# Fitting an antibody to a bacterial cytoplasmic protein

How does a binder grip greasy side chains when charged ones lie all around them? This site, on a bacterial cytoplasmic protein, is mostly helical and mixes leucine, isoleucine and methionine with arginine, lysine and glutamate. A partner has to cover the first group without stranding the second away from water.

The target sequence: MDHSTPSRKELIELAHYRMPFGKYKGRLLYELPLPYLVWFRGKGFPPGKLGRNLQIVFGMKENGLEGMLARIRKEFPRQNP

The starting antibody Fv: VH: QVQLVQSGAEVKKPGSSVKVSCKASGGNFSYMIISWVRQAPGQGLEWMGWINVLIRLTNYAQKFQGRVIITADESSNTAYMELNSLKSEDTAVYYCAKLLFNFVVSSPKSPFGSFDIWGQGTMVTVSS VL: DIVLTQTPLSLPVSLGDQASISCRSSQSLVNKNGLTFLHWYLQKPGQSPKLLIYKVSNRASGVPDRFSGSGSGTDFTLKISRVEAEDLGVYFCSQKGSDGTYTFGAGTKLELK

In silico complex, binder last:
């Protein structure tokens, strides 16, 4: 709670973060459908890092900024292809 | 209470460069996205590009790609726009503007993806 | 490469008139999440632009209800039900692309006859 705004490292990590379970397991979080994120908001986001990351992705989609995560992923690729 | 204060007017010769500064006060500069928008005399607004300060990622309008460089200095809370190879048609008022967004709170009340705070503008005149 | 075409470029009015300003996009502004980032700004003489309407139809804070926005897809309209002196200036539509790029219309000058 004391760090509601992601750090540079956290934002880069989020751009590579994949859904760990459920209907969209393995999909990048920023590629999740907006209705799915709306469902989580109504139900309650999961605790911990996943829930925080889903909230950030939801907010970025609502700001029209989700393409920034795609751009970050391109500019800061993971080192292990 | 975020304010954006820009550097003063400049007169430049064709072929030279100009670097306009935009100092932020209030808020947290590292988490700002700063855009640059220009307005030629009697003309409309023209978006040039933005910088996401946190990750130092820039996005430029195609028209300015290769001529514009947008940077940020977190130690001085200042963004810069440098425009190279100036021509008389680059005579304009240059504005910086802060993009409104929130990383965590999704709120339909906030005007997402719009420019909520603008600098006062910097007149750049390019003449022989 | 989205082009926003505003009409008219100049709109002479008398105070109390209804005014209507059109913004047409070269392609649909509905993104893959079903959102449209079409905004309207007012620039009064000697001032920086100020946000008026965001996401097609939402009034920014402090904007009177005589201002309304409408439209979808490629065609958008700003209406002023009864023009007041403080409404004079240049109105710009803008759009935000999914890639984070922005474009502005050329502007519509609302001025007294």
């Amino acid at each position: 709670m004391d760090h509601s705004t992601p750090s540079r490292k956290e934002l880069i990590e989020l751009a590579h973060y994949r859904m760990p379970f459920g209907k969209y397991k393995g999909r990048l979080l920023y590629e999740l459908p907006l209705p799915y994120l709306v469902w989580f908001r109504g139900k309650g986001f999961p605790p911990g890092k996943l829930g925080r990351n889903l909230q950030i992705v939801f907010g970025m989609k609502e700001n029209g900024l989700e393409g920034m995560l795609a751009r970050i992923r391109k500019e800061f690729p993971r080192q292990n292809p | 209470q975020v304010q954006l204060v820009q550097s003063g007017a400049e007169v430049k010769k064709p072929g030279s460069s100009v670097k306009v500064s935009c100092k932020a006060s209030g808020g947290n500069f590292s988490y700002m996205i700063i855009s640059w928008v220009r307005q030629a005399p009697g003309q409309g607004l023209e978006w040039m590009g933005w910088i996401n300060v946190l990750i130092r990622l820039t996005n430029y309008a195609q028209k300015f790609q290769g001529r514009v460089i947008i940077t940020a200095d977190e130690s001085s809370n200042t963004a810069y726009m440098e425009l190279n190879s100036l021509k008389s048609e680059d005579t304009a008022v240059y504005y910086c503007a802060k993009l409104l967004f929130n990383f965590v709170v999704s709120s339909p009340k906030s005007p997402f993806g719009s420019f909520d705070i603008w600098g006062q503008g910097t007149m750049v005149t390019v003449s022989s | 490469d989205i082009v926003l075409t505003q009409t008219p470029l100049s709109l002479p009015v008398s105070l109390g008139d209804q005014a209507s300003i059109s913004c047409r996009s070269s392609q649909s502004l509905v993104n893959k999440n079903g959102l449209t980032f079409l905004h309207w700004y007012l620039q009064k003489p000697g001032q920086s632009p100020k946000l008026l309407i965001y996401k097609v139809s939402n009034r920014a804070s402090g904007v009177p209800d005589r201002f309304s926005g409408s439209g979808s897809g490629t065609d958008f309209t700003l209406k002023i039900s009864r023009v007041e002196a403080e409404d004079l200036g240049v109105y710009f539509c803008s759009q935000k692309g999914s890639d984070g790029t922005y474009t502005f219309g050329a502007g519509t000058k609302l001025e007294l006859k």

Every structure here is computed, as is every judgment that a change strengthens, weakens or preserves binding; nothing is measured. Antibody residues are marked HC (heavy chain) or LC (light chain) and numbered sequentially along each chain, and unmarked residues are the target's. Each step is compared with the baseline, the best design up to that point.

## The heavy-chain loops and their light-chain neighbors

Is HC isoleucine 55 to phenylalanine, with HC phenylalanine 112 to isoleucine, worth pursuing? Yes, it is predicted to bind better. In CDR-H2, HC Ile55 rests on Ile72 and hydrogen-bonds to Arg8 through its backbone. The ring gives up that bond but spans Arg8, Leu11, Ile12, Ile72 and Phe76, plausibly filling a largely hydrophobic patch. In CDR-H3, HC Ile112 keeps Asn63 and adds Glu62. The changes share the credit, and both enter the baseline.

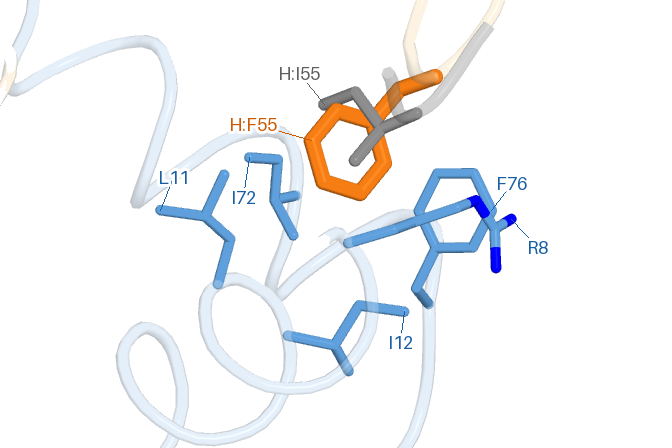
HC isoleucine 55 to phenylalanine beside Arg8, Leu11, Ile12, Ile72 and Phe76, with the old side chain gray, the new one orange and target residues blue. Throughout, dashed lines are the polar contacts of just the one model drawn; the discussion ignores those that don't recur across predictions.

What is the verdict on HC phenylalanine 103 to leucine with LC leucine 35 to lysine? Indifferent: predicted binding hardly moves, so the baseline stays. HC Leu103 still meets Pro6, Leu11 and Met60. LC Lys35 gains a salt bridge to Glu62 but leaves Leu34, and CDR-H3 loses contacts with Asn63 and Leu65. Gains and losses may cancel.

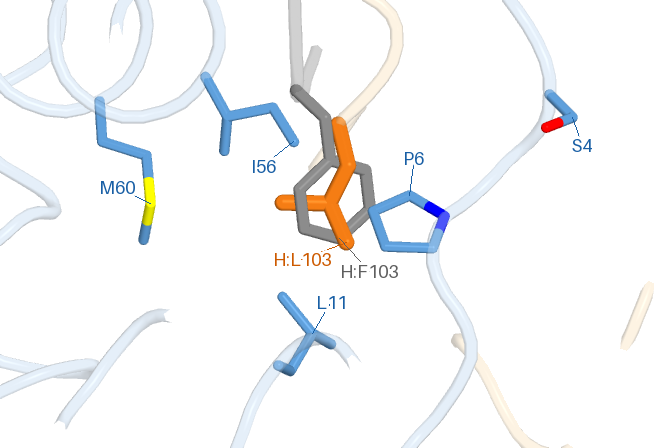
HC phenylalanine 103 to leucine, with Pro6, Leu11 and Met60.

Which way does binding move with HC leucine 54 to threonine and HC leucine 100 to serine? Downward, in the prediction. HC position 54 lies against Arg8 before and after, and HC position 100 only grazes Asn63 in either form, so the contacts leave the drop unexplained.

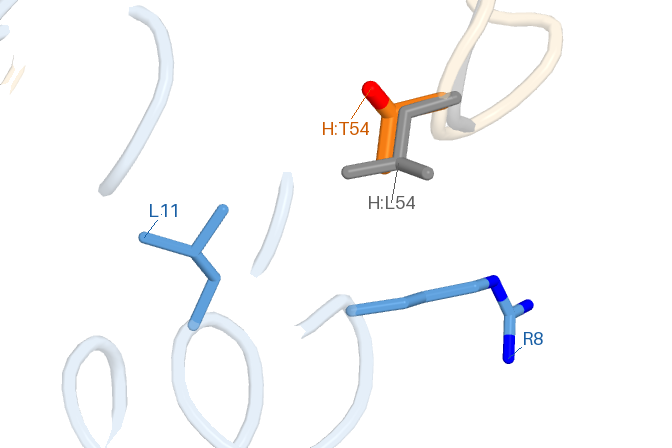
HC leucine 54 to threonine, with Arg8 and Leu11.

Is HC leucine 57 to proline with HC asparagine 102 to tyrosine a gain, a loss or neutral? A large predicted loss. HC Leu57 covers Arg71, Glu75 and Phe76, whereas the short proline ring scarcely reaches Arg71. HC Tyr102 loses the backbone hydrogen bond to Asn63 and finds no lasting partner. Either change could be responsible.

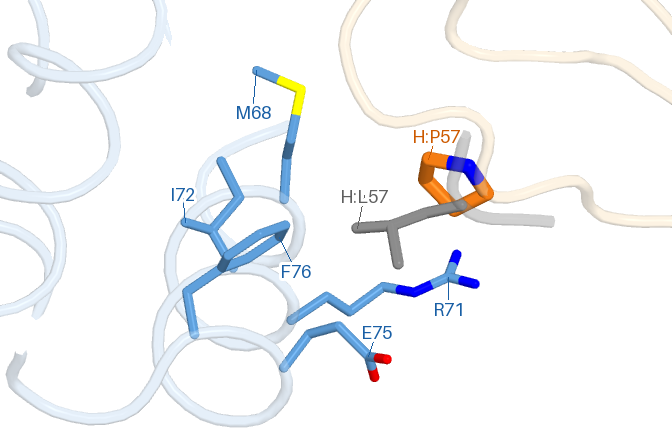
HC leucine 57 to proline, with Arg71, Glu75 and Phe76.

Should we pursue HC valine 104 to phenylalanine with LC asparagine 33 to aspartate? Yes, the model expects stronger binding. The valine only brushes Gln55 and Ile56, while the ring settles against both and extends to His3 and Arg52. In CDR-L1, LC Asp33 exchanges a hydrogen bond to Glu66 for a salt bridge to Lys61 and a hydrogen bond to the Leu34 backbone. Together these gains seem to outweigh its awkward closeness to the like-charged Glu66. Both changes are carried forward.

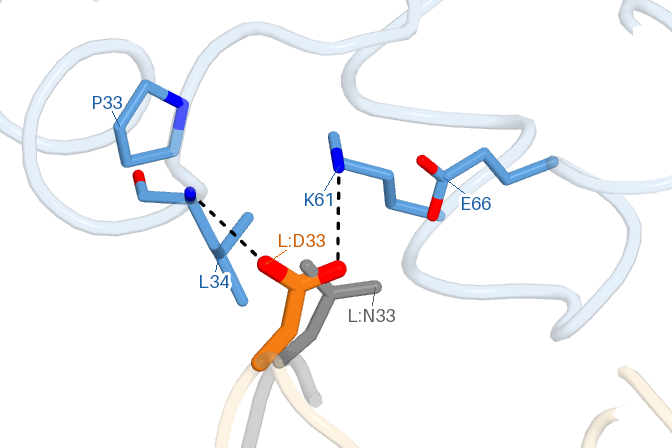
LC asparagine 33 to aspartate, with Leu34, Lys61 and Glu66.

How do we judge HC leucine 54 to isoleucine with LC phenylalanine 37 to leucine? Unfavorably: modelled binding weakens. HC Ile54 stays against Arg8 but loses the backbone hydrogen bond this position now makes to it. LC Phe37 lies across Glu62, Asn63 and Gly64, which leucine only skims. A flat ring may suit that stretch better, though the step does not separate the two effects.

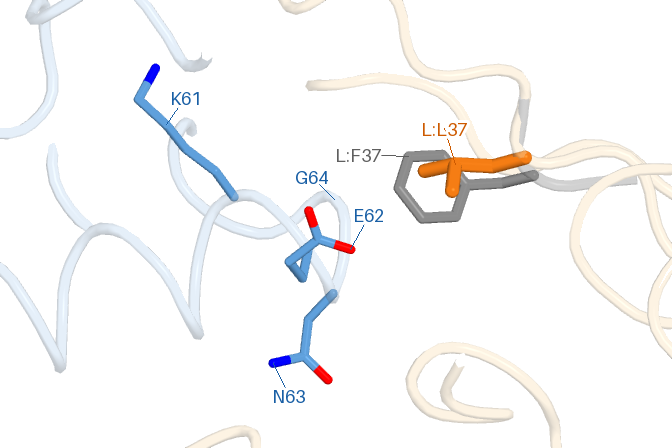
LC phenylalanine 37 to leucine, with Glu62, Asn63 and Gly64.

In which direction do HC phenylalanine 55 to aspartate and HC isoleucine 112 to leucine take binding? Steeply down, by computation. Of the patch the ring covers, aspartate keeps only Ile72, and it makes no salt bridge with Arg8. HC Leu112 still touches Asn63, while LC Lys32 loses its salt bridge to Glu66. Putting a charge among hydrophobic residues is the likelier culprit.

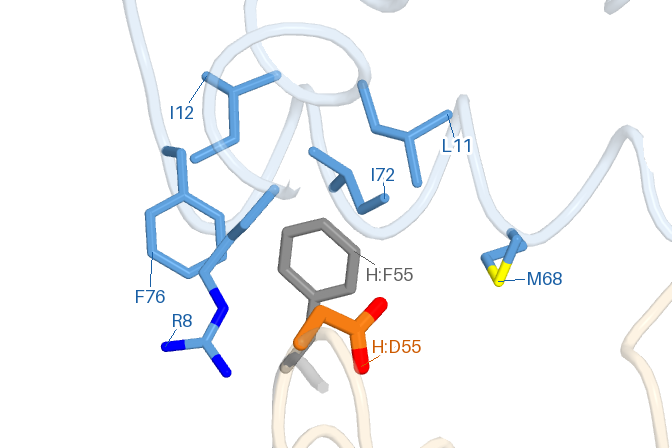
HC phenylalanine 55 to aspartate, with Arg8, Leu11, Ile12, Ile72 and Phe76.

How would you classify HC phenylalanine 103 to leucine, this time with LC lysine 32 to serine? As a predicted loss. The leucine holds Pro6 and Met60 but releases Thr5 and Leu11. Serine escapes the nearby positive charge of Lys61 but forfeits the salt bridge to Glu66. The leucine's earlier neutral pairing casts suspicion on the serine, although both partner and baseline differ here.

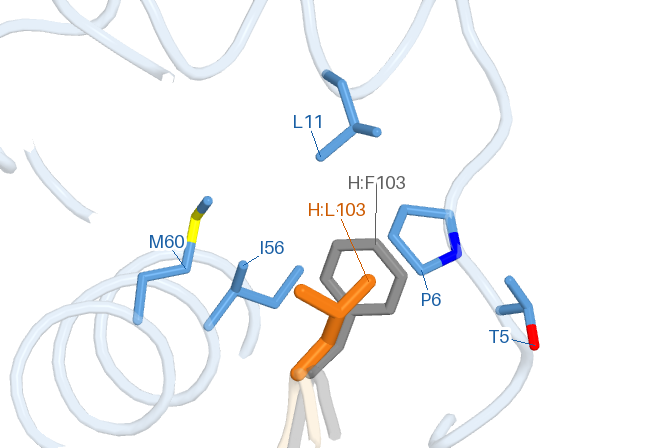
HC phenylalanine 103 to leucine, with Thr5, Pro6, Leu11 and Met60.

## CDR-H3 along the helices and Asn63

Does HC proline 111 to alanine merit keeping? Yes, predicted binding improves, and this lone change joins the baseline. The proline has no persistent target contact, while alanine nestles against Glu62 and Asn63. HC Pro108 now reaches Phe58 and Glu62, and HC Ile112 trades its packing against Asn63 for a backbone hydrogen bond. Removing proline's constraint probably lets the loop settle onto the helix.

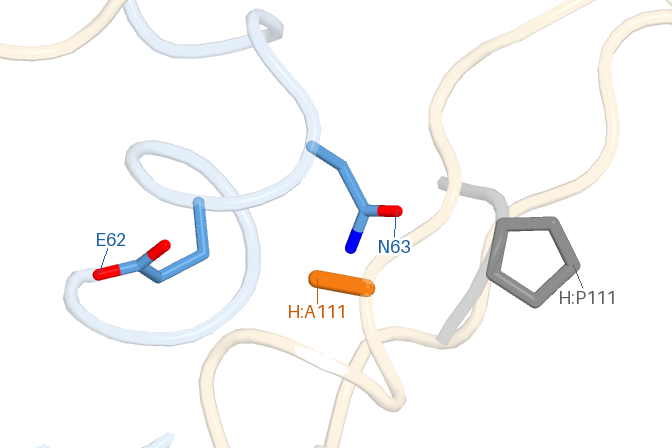
HC proline 111 to alanine, with Glu62 and Asn63 and the old binder laid onto the new pose.

And the verdict on HC glycine 113 to leucine? Unfavorable, with weaker computed binding. Leucine touches Asn63, Gly64 and Leu65, but glycine's backbone hydrogen bond to Asn63 disappears. HC Leu99 also leaves Leu65, and HC Pro108 leaves Phe58. A side chain here seems to displace more than it supplies.

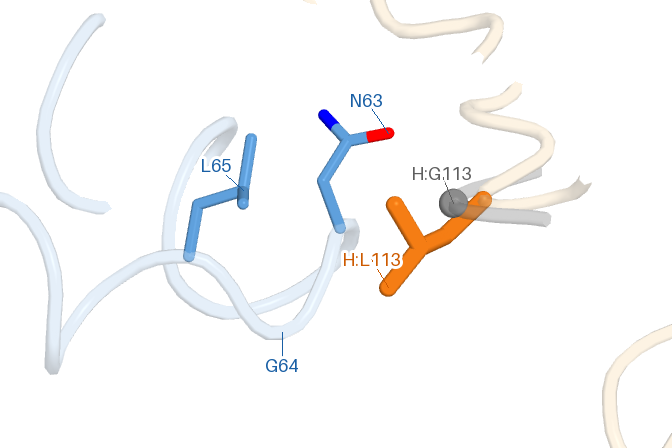
HC glycine 113 to leucine, with Asn63, Gly64 and Leu65.

Where does binding go with HC leucine 100 to arginine and HC phenylalanine 104 to tyrosine? It is predicted to stay about level, and neither change is kept. Arginine, like leucine, hardly meets Asn63. Tyrosine preserves the ring's contacts and adds hydrogen bonds to Arg52 and the Ser4 backbone.

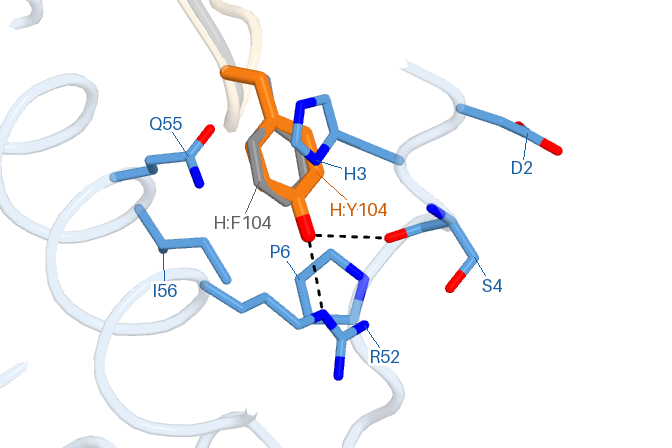
HC phenylalanine 104 to tyrosine, with His3, Ser4, Arg52, Gln55 and Ile56.

Gain, loss or neutral for HC valine 105 to tyrosine? Neutral in the model, so valine stays. Tyrosine keeps Phe58 and exchanges Gly59 for Arg41 and Glu62, while HC Pro108 loses Phe58 and Glu62 and HC Phe104 loses Arg52. The bigger side chain appears mostly to redistribute contact.

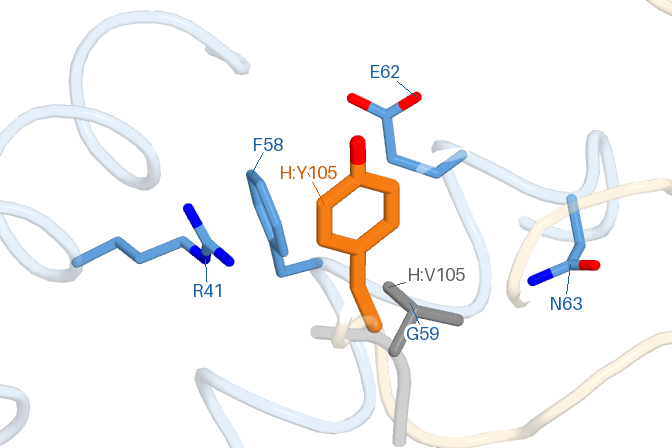
HC valine 105 to tyrosine, with Arg41, Phe58, Gly59 and Glu62.

Is HC phenylalanine 104 to tyrosine worth pursuing by itself? Not for binding, which is predicted to be much the same. The ring's contacts persist, and the hydrogen bonds to Ser4 and Arg52 reappear. They may merely repay the cost of taking polar groups out of water.

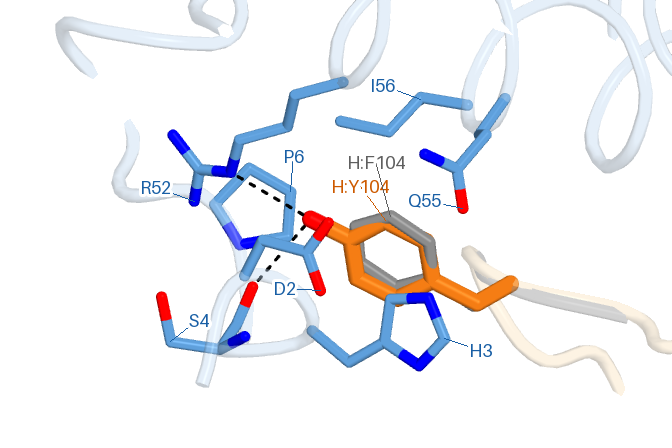
HC phenylalanine 104 to tyrosine, with His3, Ser4, Arg52, Gln55 and Ile56.

## Around the target's N-terminus and across the site

What do we make of HC tyrosine 31 to phenylalanine with HC glycine 113 to aspartate? The pair is unfavorable for predicted binding. In CDR-H1, HC Phe31 touches Thr5 and Pro6 but lacks tyrosine's hydrogen bond to the Pro6 backbone. HC Asp113, like leucine before it, loses the backbone bond to Asn63, and HC Leu99 again leaves Leu65. The repetition implicates the glycine's replacement without clearing the other change.

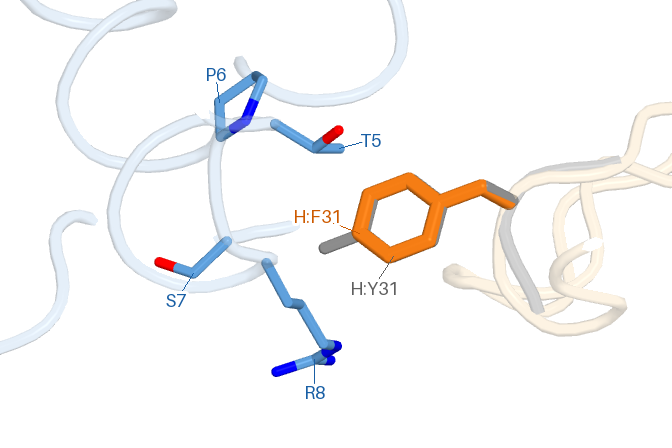
HC tyrosine 31 to phenylalanine, with Thr5 and Pro6.

Up or down for HC phenylalanine 104 to tyrosine with LC phenylalanine 37 to glycine? Far down, the calculation says. Glycine abandons Glu62, Asn63 and Gly64. The tyrosine forms its hydrogen bonds but covers less, and HC Pro108 lifts away from Phe58 and Glu62. Since the tyrosine alone is neutral, the missing LC ring is the probable cause.

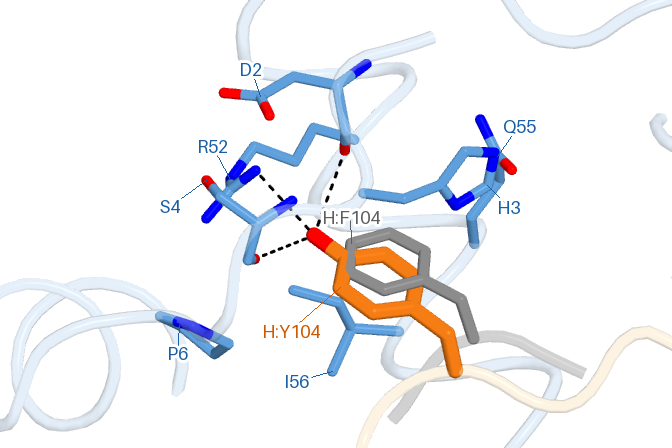
HC phenylalanine 104 to tyrosine, with His3, Ser4, Arg52 and Ile56.

Which label fits HC phenylalanine 55 to aspartate with HC serine 106 to glutamate? Loss, as modelled. HC Glu106 keeps the serine's backbone hydrogen bond to Arg41 and adds no salt bridge. HC Asp55 again retains only Ile72, so the uncovered hydrophobic patch is the likeliest explanation.

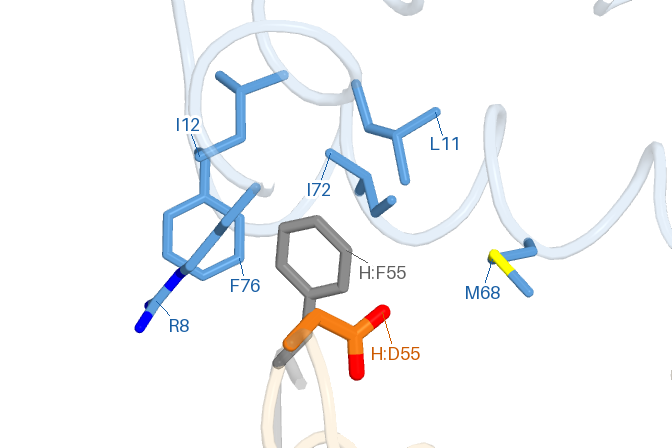
HC phenylalanine 55 to aspartate, with Arg8, Leu11, Ile12, Ile72 and Phe76.

Is there a case for HC phenylalanine 104 to threonine with HC isoleucine 112 to lysine? No, binding is expected to weaken. Threonine leaves Arg52, Gln55 and Ile56 and only glances off His3 and Ser4. HC Lys112 preserves the backbone bond to Asn63, though HC Asn102 loses its own. The lost ring may be the main cost, but it is not tested alone.

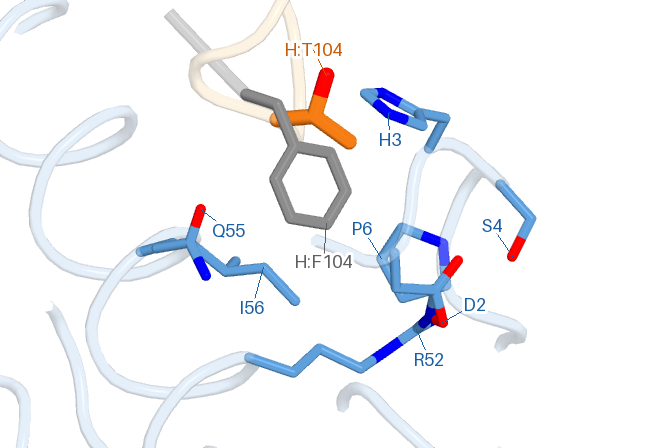
HC phenylalanine 104 to threonine, with His3, Ser4, Arg52, Gln55 and Ile56.

## What the target asks of a binder

The best design carries HC Phe55, HC Phe104, HC Ala111, HC Ile112 and LC Asp33. It is predicted to bind far better than the start, through a confidently modelled interface.

Its sequence: VH: QVQLVQSGAEVKKPGSSVKVSCKASGGNFSYMIISWVRQAPGQGLEWMGWINVLFRLTNYAQKFQGRVIITADESSNTAYMELNSLKSEDTAVYYCAKLLFNFFVSSPKSAIGSFDIWGQGTMVTVSS VL: DIVLTQTPLSLPVSLGDQASISCRSSQSLVNKDGLTFLHWYLQKPGQSPKLLIYKVSNRASGVPDRFSGSGSGTDFTLKISRVEAEDLGVYFCSQKGSDGTYTFGAGTKLELK

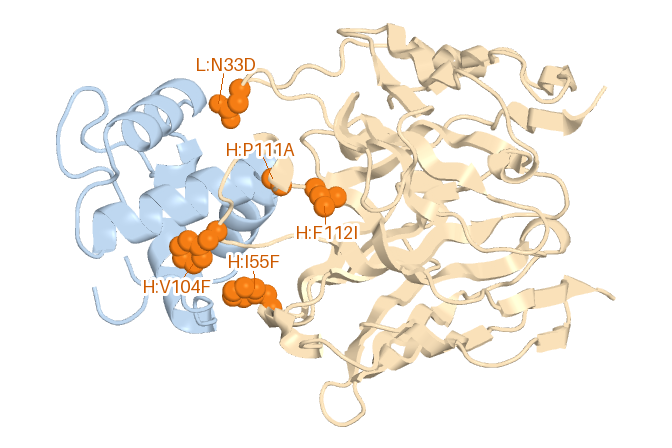
The whole final complex, with the target pale blue, the binder pale orange and side chains that differ from the start as orange spheres.

The predictions favor aromatic rings at HC position 55, over Leu11, Ile12, Ile72 and Phe76; at HC position 104, where phenylalanine and tyrosine serve equally against His3, Arg52, Gln55 and Ile56; and at LC position 37, across Glu62 to Gly64. Around Asn63 they favor small residues, HC Ala111 and HC Gly113, which seem to let the CDR-H3 backbone approach and form hydrogen bonds.

On evidence from paired changes only, they also favor keeping HC Leu54 and HC Leu57 for packing, and matching Lys61 with LC Asp33 and Glu66 with LC Lys32. They argue against a carboxylate in the hydrophobic patch, shrinking those three rings, and proline at HC position 111 or, less certainly, HC position 57. Extra bulk or hydrogen bonds bring no predicted benefit where they only replace what is already there.